Designing a minibinder against a WSD1-like O-acyltransferase N-terminal domain

The surface this binder covers is a largely hydrophobic stretch of beta sheet with an edge available for backbone pairing, bordered by helices and loops that carry charged side chains. It belongs to an O-acyltransferase WSD1-like N-terminal domain-containing protein from Actinomycetota.

Target sequence: MPAERLTALDASFLYLEKPGVHMHVAGLSIFGPREDGTHLTYDDVERVVEARLRLAPRLRRKLLAVPGNISRPVWVDDDRFDLDFHLRRASVPSPGGRFELERAAGRVLSRPLDRTKPLWELYVFEDLAEDRTAVLLKLHHAMADGIGG

Starting binder, 74 residues: MKKKKINDLSPYLEEFIFIFDKKMSDEEIEKIARKLLKVFEELLFNDDDDDDIEIELIKKEDNIVIVLLKKKKK

Predicted structure:
């Protein structure tokens, strides 16, 4: 298993994780219906993600922490990777407009990621107002910064 | 009872928003937002050129920053 060493900048984000401060970023895609009334469901998103996950192999890697922080953590493959853990269904209160969606996204971002897993979760918010569906990618800064490289 | 099988989410995309849970400089926000866009493109979309991306700050609160990413239209 190849291990990629976390850069110094990414590592500093992990060390700044304090109670009430979560080093998360999120990307929120909002999807509307097609002219024929077709709109996205959870199953549609799940199918596309399953088919495309191999294009992002780094999302199947996790951090191996070194006790006592003697050296920087390293990225290793997650041999127990389970997409069902990472792909989540979430609900938004009626009427499911922008305000309700933003509050739901904030609640998701307030919870820390499980550090024993790849540092991301994908949330599907279906049944929003006007037949919209939203997909929120919750990602730790360390993983986001490393993705660009 | 017929339903088209959806294999590409890009025709349905209306908005692309990034949310940060701490205060960061606008420059850092833009850098990370572009990297997050690449993850979304790998997982959900077939595309695109990063050269045409505009970043617009929409909302900033104590612990949350919302950033809109838009692709320029020609």

The binder's first strand runs along the sheet edge, pairing with target A26, L28 and I30. Its helix lies across the sheet face, and its N-terminal loop reaches over target F31 and L40. All structures and outcomes here are computed predictions, with no binding measurements behind them. Each variant is built on the working design, the best one so far, and compared with it.

1. E14W+L44H gives a poorer predicted binder than the starting design. Binder W14 keeps the backbone hydrogen bond to target I30 and lies against target P33 and R132, but gives up the glutamate's salt bridge to R132. Binder H44 contacts target F31, bringing a polar ring to a mostly hydrophobic patch that the leucine only grazes. Either change could account for the decline, and neither is kept.

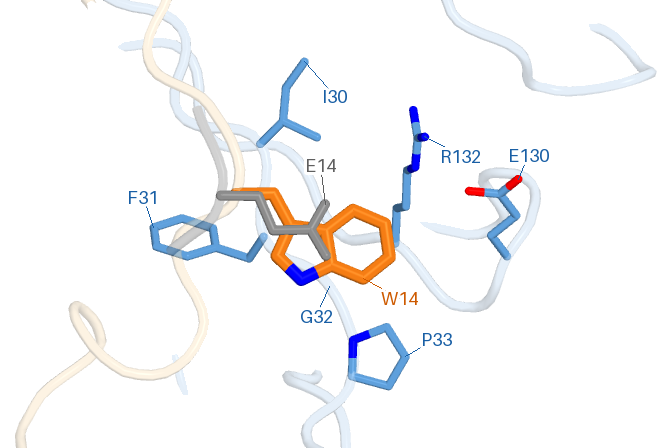
E14W beside target I30, P33 and R132, with the old side chain gray, the new one orange and target residues blue. Dashes in these pictures mark polar contacts in a single prediction; the description keeps to bonds found in a majority of the models.

2. D8S+F18I is a better predicted binder and becomes the working design. Binder position 8 only brushes target V48 before and after, while position 18 trades packing on target G27 for a glancing contact with A26. Those local changes do not explain the gain. It may come from the binder's N-terminal loop, where K4 and I6 now engage target R34 and Y12 hydrogen-bonds to target E35.

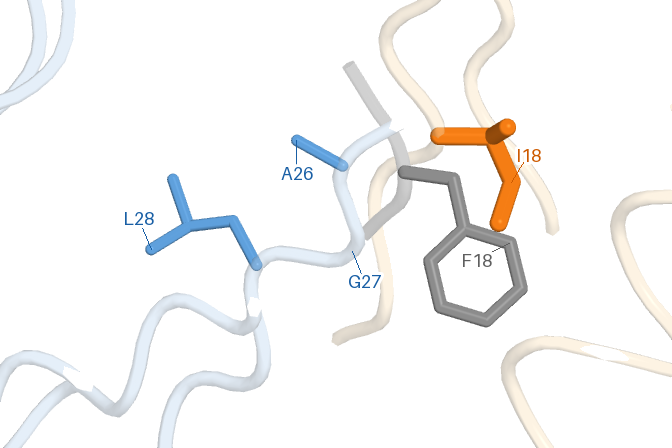
F18I beside target A26, G27 and L28.

3. With N7D+L13V+I32R+V39I, the design is a better predicted binder, and all four substitutions carry forward. Binder position 32 exchanges hydrophobic contact with target V25 for a salt bridge to target D145, and the backbone of binder D7 gains a hydrogen bond to target R52. The smaller V13 keeps target F31 but loses S29, and I39 is less engaged than the valine it replaces. The new polar contacts plausibly outweigh the lost packing, though no single substitution can be credited.

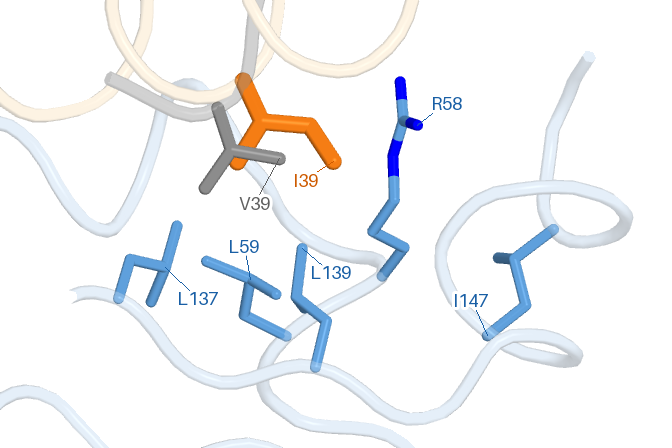
V39I among target R58, L59, L137, L139 and I147.

4. K3R+V13I+E15K+L68F produces a far poorer predicted binder and is discarded. Binder R3 gains a salt bridge to target D44, I13 still rests on target F31, and position 68 loses only a marginal contact. The likeliest culprit is E15K, which breaks the salt bridge to target R98 and puts a positive charge near that arginine.

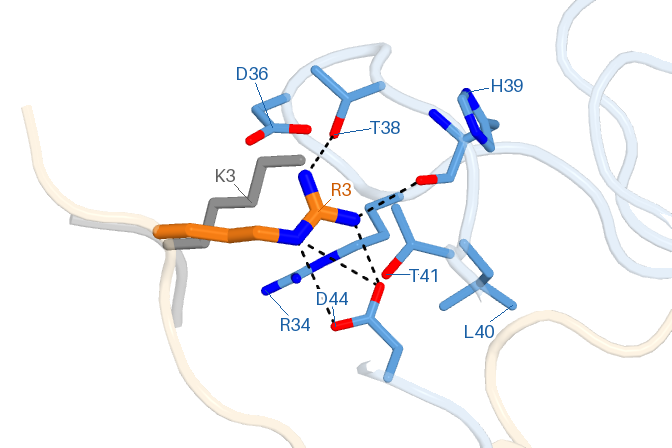
K3R beside target R34, T38, H39 and D44.

5. E15F+L44Q is a poorer predicted binder, so the working design stands. Binder F15 keeps its backbone pairing and finds new packing on target A3 and L6, at the price of the salt bridge to target R98. Binder Q44 loses the leucine's light contacts with target V45, V49, L122 and V135. The added aromatic surface apparently cannot offset a lost charge pair together with a polar side chain in a hydrophobic neighborhood.

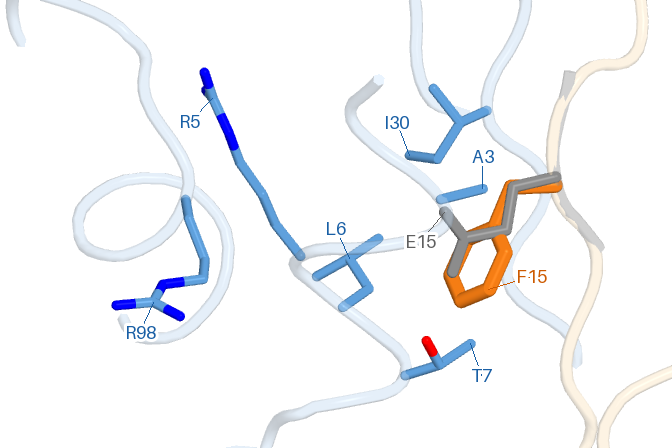
E15F with target A3, L6, I30 and R98.

6. The L9N+F40E variant comes out a poorer predicted binder and is set aside. Binder L9 normally rests on target F31 and L40, whereas asparagine makes only a backbone hydrogen bond to target R34. Binder E40 stays against target L137 but loses the ring's contact with G27. Both substitutions remove hydrophobic cover, and a carboxylate on this sheet face is probably costly to desolvate.

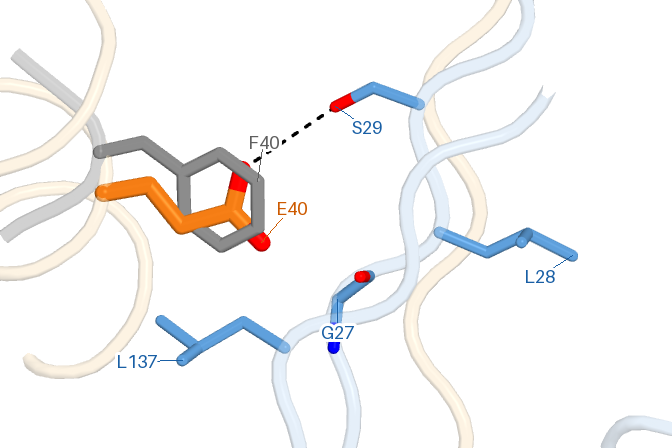
F40E near target G27, S29 and L137.

7. E14W+L43N yields a far poorer predicted binder and is dropped. The binder cannot be placed reliably, so there are no new contacts to interpret. In the working design, E14 forms a salt bridge with target R132 and L43 nestles against target L53 and L59. The milder decline with E14W in variant 1 points toward L43N, although the background and accompanying substitution differ.

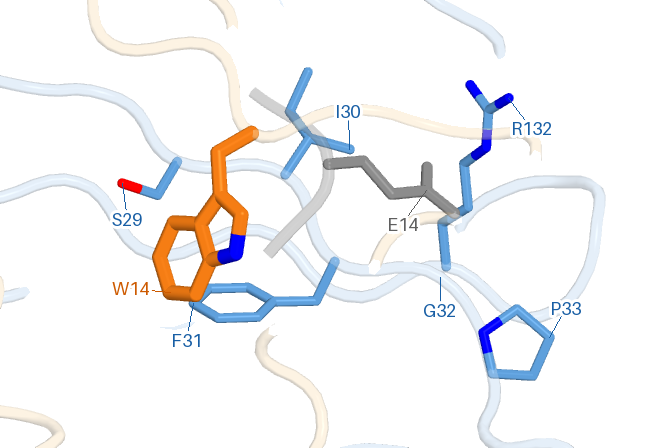
E14W with target I30, G32, P33 and R132.

8. Y12H+L43N makes a far poorer predicted binder, and neither substitution stays. Binder Y12 lies among target F31, R34, E35 and L40 and hydrogen-bonds to G32 and E35, but histidine holds no lasting contact there. Binder N43 leaves target L53 and L59 and merely skims R52. Both variants containing L43N fall steeply, which suggests this site needs a hydrophobic side chain, though losing the tyrosine could matter as much here.

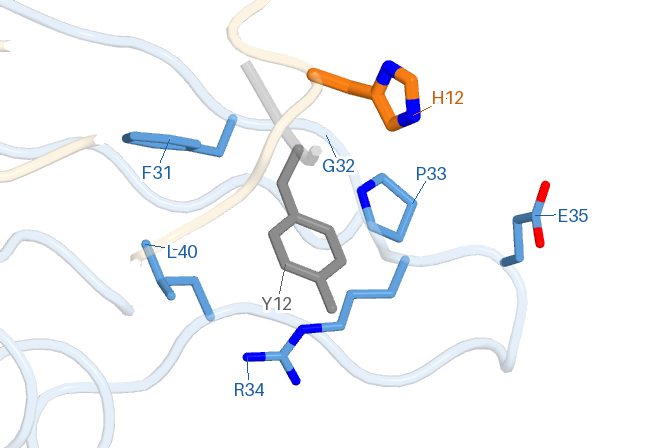
Y12H among target F31, G32, R34, E35 and L40.

9. With R32I+E42K, the result is a poorer predicted binder, which is not kept. Binder I32 returns to target V25 and gives up the salt bridge to D145. Binder K42 still lies on target L55 and A56 but cannot pair with R58 as glutamate does. Binder K35 takes over the bridge to target D145, apparently without making up for the losses.

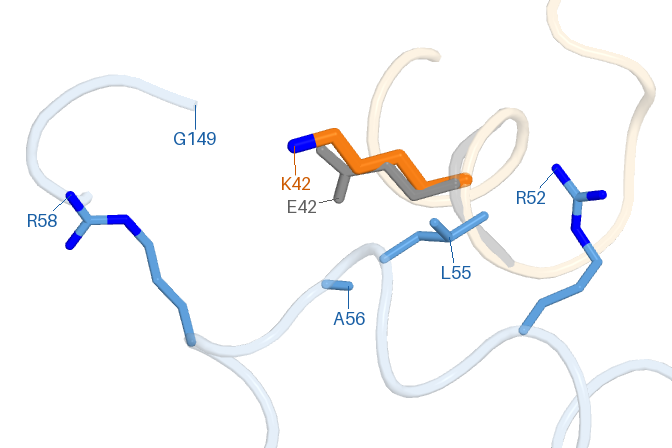
E42K beside target R52, L55, A56 and R58.

10. F45W+I64T is a far poorer predicted binder and leaves the working design unchanged. Binder W45 preserves both the packing on target F31 and the backbone hydrogen bond to R52. The visible loss is in the binder's third strand, where I64 contacts target F13 and L16 and the smaller, polar threonine disengages. That may drive the drop, but a cost from the bulkier tryptophan cannot be excluded.

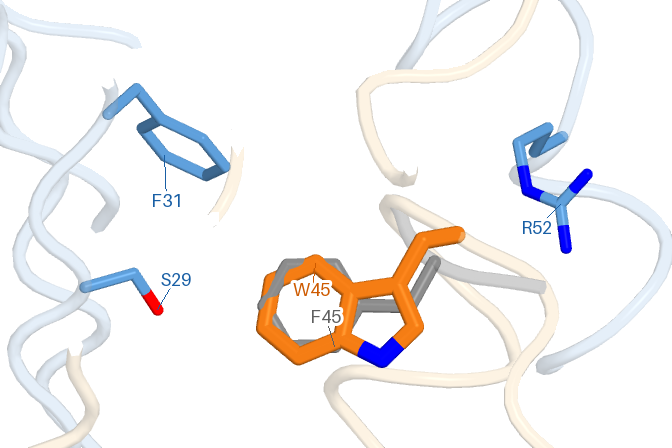
F45W near target S29, F31 and R52.

11. The I6L+V13H variant is a far poorer predicted binder and goes no further. Binder position 6 moves from target R34 and D44 to R52, and binder Y12 loses its hold on target E35. Binder H13 still contacts target F31, but its larger, more polar side chain may be what rearranges the loop. This pair alone cannot separate the two effects.

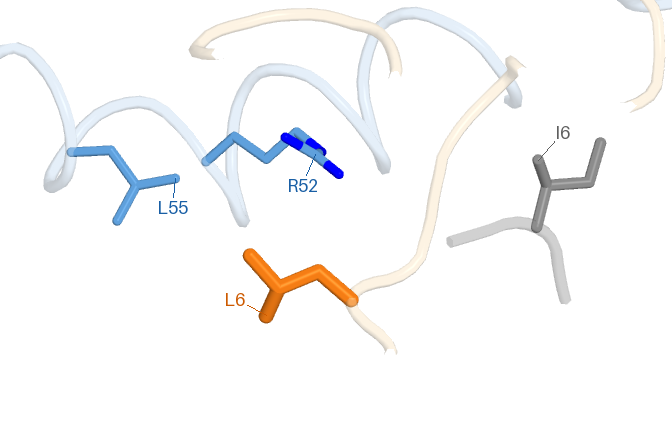
I6L near target R52 and L55, with the old binder laid onto the new pose.

12. L9R+F40E+E42M+K59E gives a far poorer predicted binder and is discarded. The binder shifts on the target, and its R9 loses the leucine's seat on target F31 and L40. Binder E40 hydrogen-bonds to target S29 instead of covering G27 and L137, while E42M and K59E remove salt bridges to target R58 and D10, respectively. Losing these charge pairs on top of the packing may explain why the decline exceeds that of variant 6.

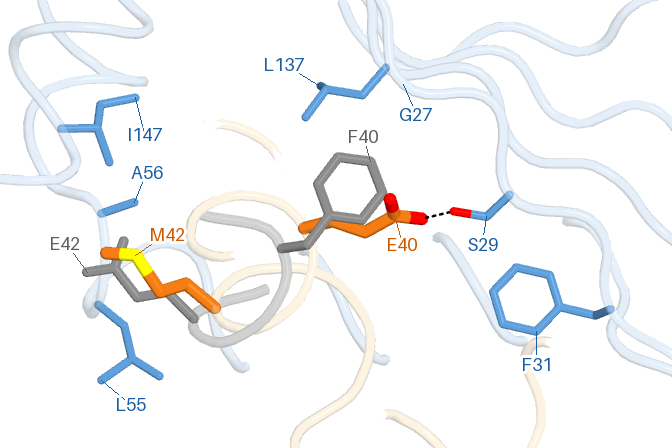
E42M and F40E with target G27, S29, L55, A56 and L137.

13. Combining K4A+E15A+R32D+K35M makes a far poorer predicted binder, and none of the four carries forward. Binder A15 retains its backbone pairing but loses the salt bridge to target R98. Binder D32 hydrogen-bonds to target H141 instead of pairing with D145, and A4 loses a backbone hydrogen bond to target R34. Binder M35 adds packing on target L139 and A144, yet, as in variant 5, extra hydrophobic contact does not seem to replace the lost polar interactions.

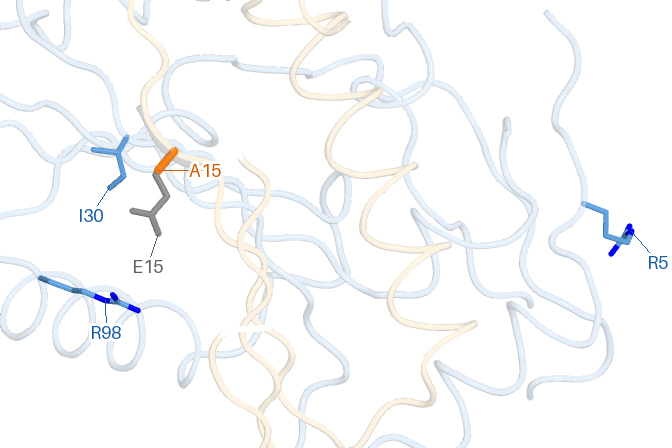
E15A beside target R5, I30 and R98.

14. F20M+I66V is a poorer predicted binder and is set aside. Binder M20 still contacts target V25, though with a flexible chain in place of a rigid ring. Shortening binder I66 to valine loosens its contact with target L9, and binder I17 loses that residue too. Size and shape appear to matter even when hydrophobic character is preserved.

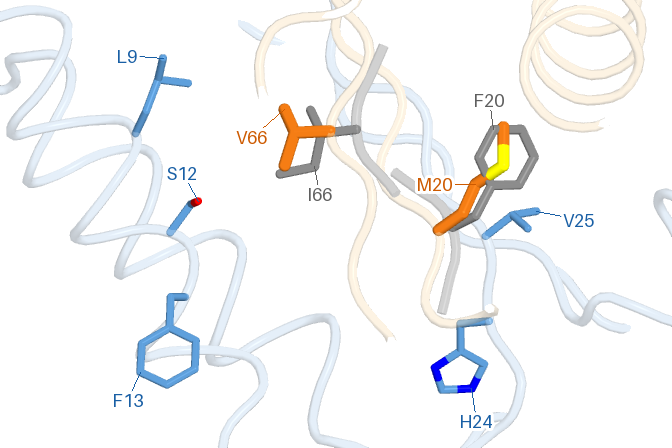
F20M and I66V with target L9, F13, H24 and V25.

15. K3R+I58F comes out a poorer predicted binder, so the working design stands. As in variant 4, binder R3 reaches target D44 and the H39 backbone while staying near the like-charged R34, and binder I6 loses its packing on that arginine. Binder position 58 moves from target L6 to R5. The contacts gained by R3 may come at its neighbors' expense, or the phenylalanine may fit less well than isoleucine.

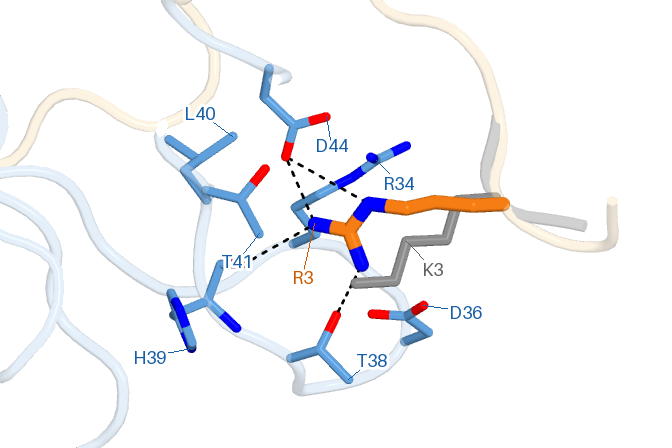
K3R among target R34, T38, H39 and D44.

16. I6L+L44M is a better predicted binder, and both substitutions are kept. Binder L6 holds the isoleucine's contacts with target R34 and D44, while M44 settles against target V135, which leucine only grazes. Binder L9 and F16 also gain packing on target V45 and L28, respectively. Flexible, nonpolar methionine plausibly suits this patch better than the histidine or glutamine tried earlier. Since I6L is tolerated here, V13H becomes the likelier cause of the drop in variant 11.

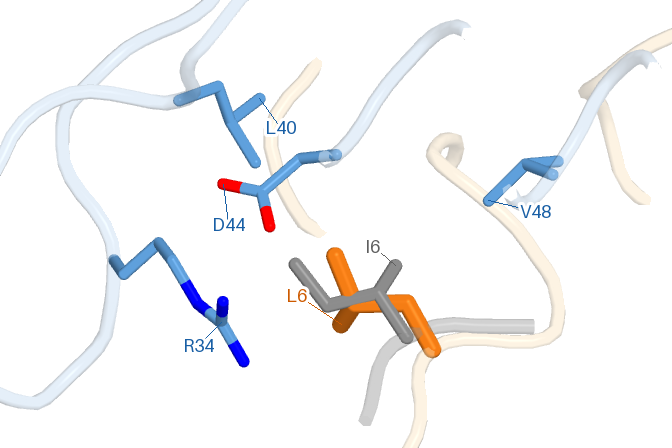
I6L beside target R34, L40, D44 and V48.

The best design overall is variant 16, which carries I6L+N7D+D8S+L13V+F18I+I32R+V39I+L44M. It is a far better predicted binder than the starting design, and its interface is modelled with confidence.

Final sequence: MKKKKLDSLSPYVEEFIIIFDKKMSDEEIEKRARKLLKIFEELMFNDDDDDDIEIELIKKEDNIVIVLLKKKKK

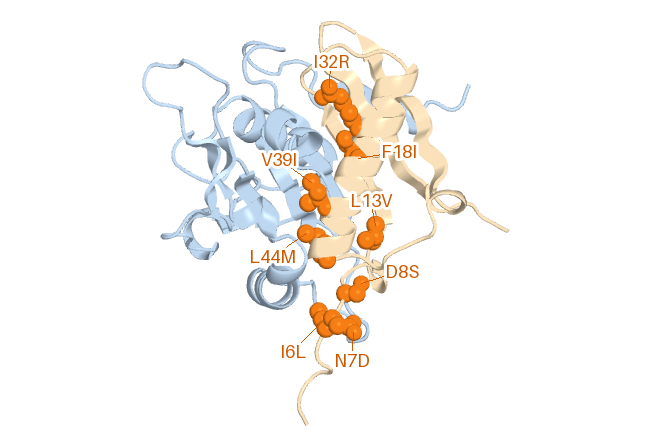
The whole final complex, with the target pale blue, the binder pale orange and side chains that differ from the start as orange spheres.

Because every variant changes several residues, preferences at single positions remain inferences. The predictions favor a binder whose strand pairs with the target's sheet edge, here through the backbones of E14, E15, I17, I19 and D21, and whose hydrophobic side chains cover the adjoining face. Binder L9, Y12, a compact V13 and F45 gather around target F31. Binder F40 covers target G27 and L137, L43 meets target L53 and L59, and M44 reaches target V135. The predictions also lean toward keeping the binder's aromatic F20 and its isoleucines at 58, 64 and 66.

Around that core they favor complementary charges: glutamates at binder positions 14, 15 and 42 for target R132, R98 and R58, and arginine at binder position 32 for target D145. The backbone hydrogen bond from binder D7 to target R52 is lost in many poorer variants and may signal a well-seated loop. The predictions disfavor polar or charged replacements at binder positions 9, 13, 40, 43, 44 and 64, histidine in place of Y12, and trading the surrounding salt bridges for extra hydrophobic contact.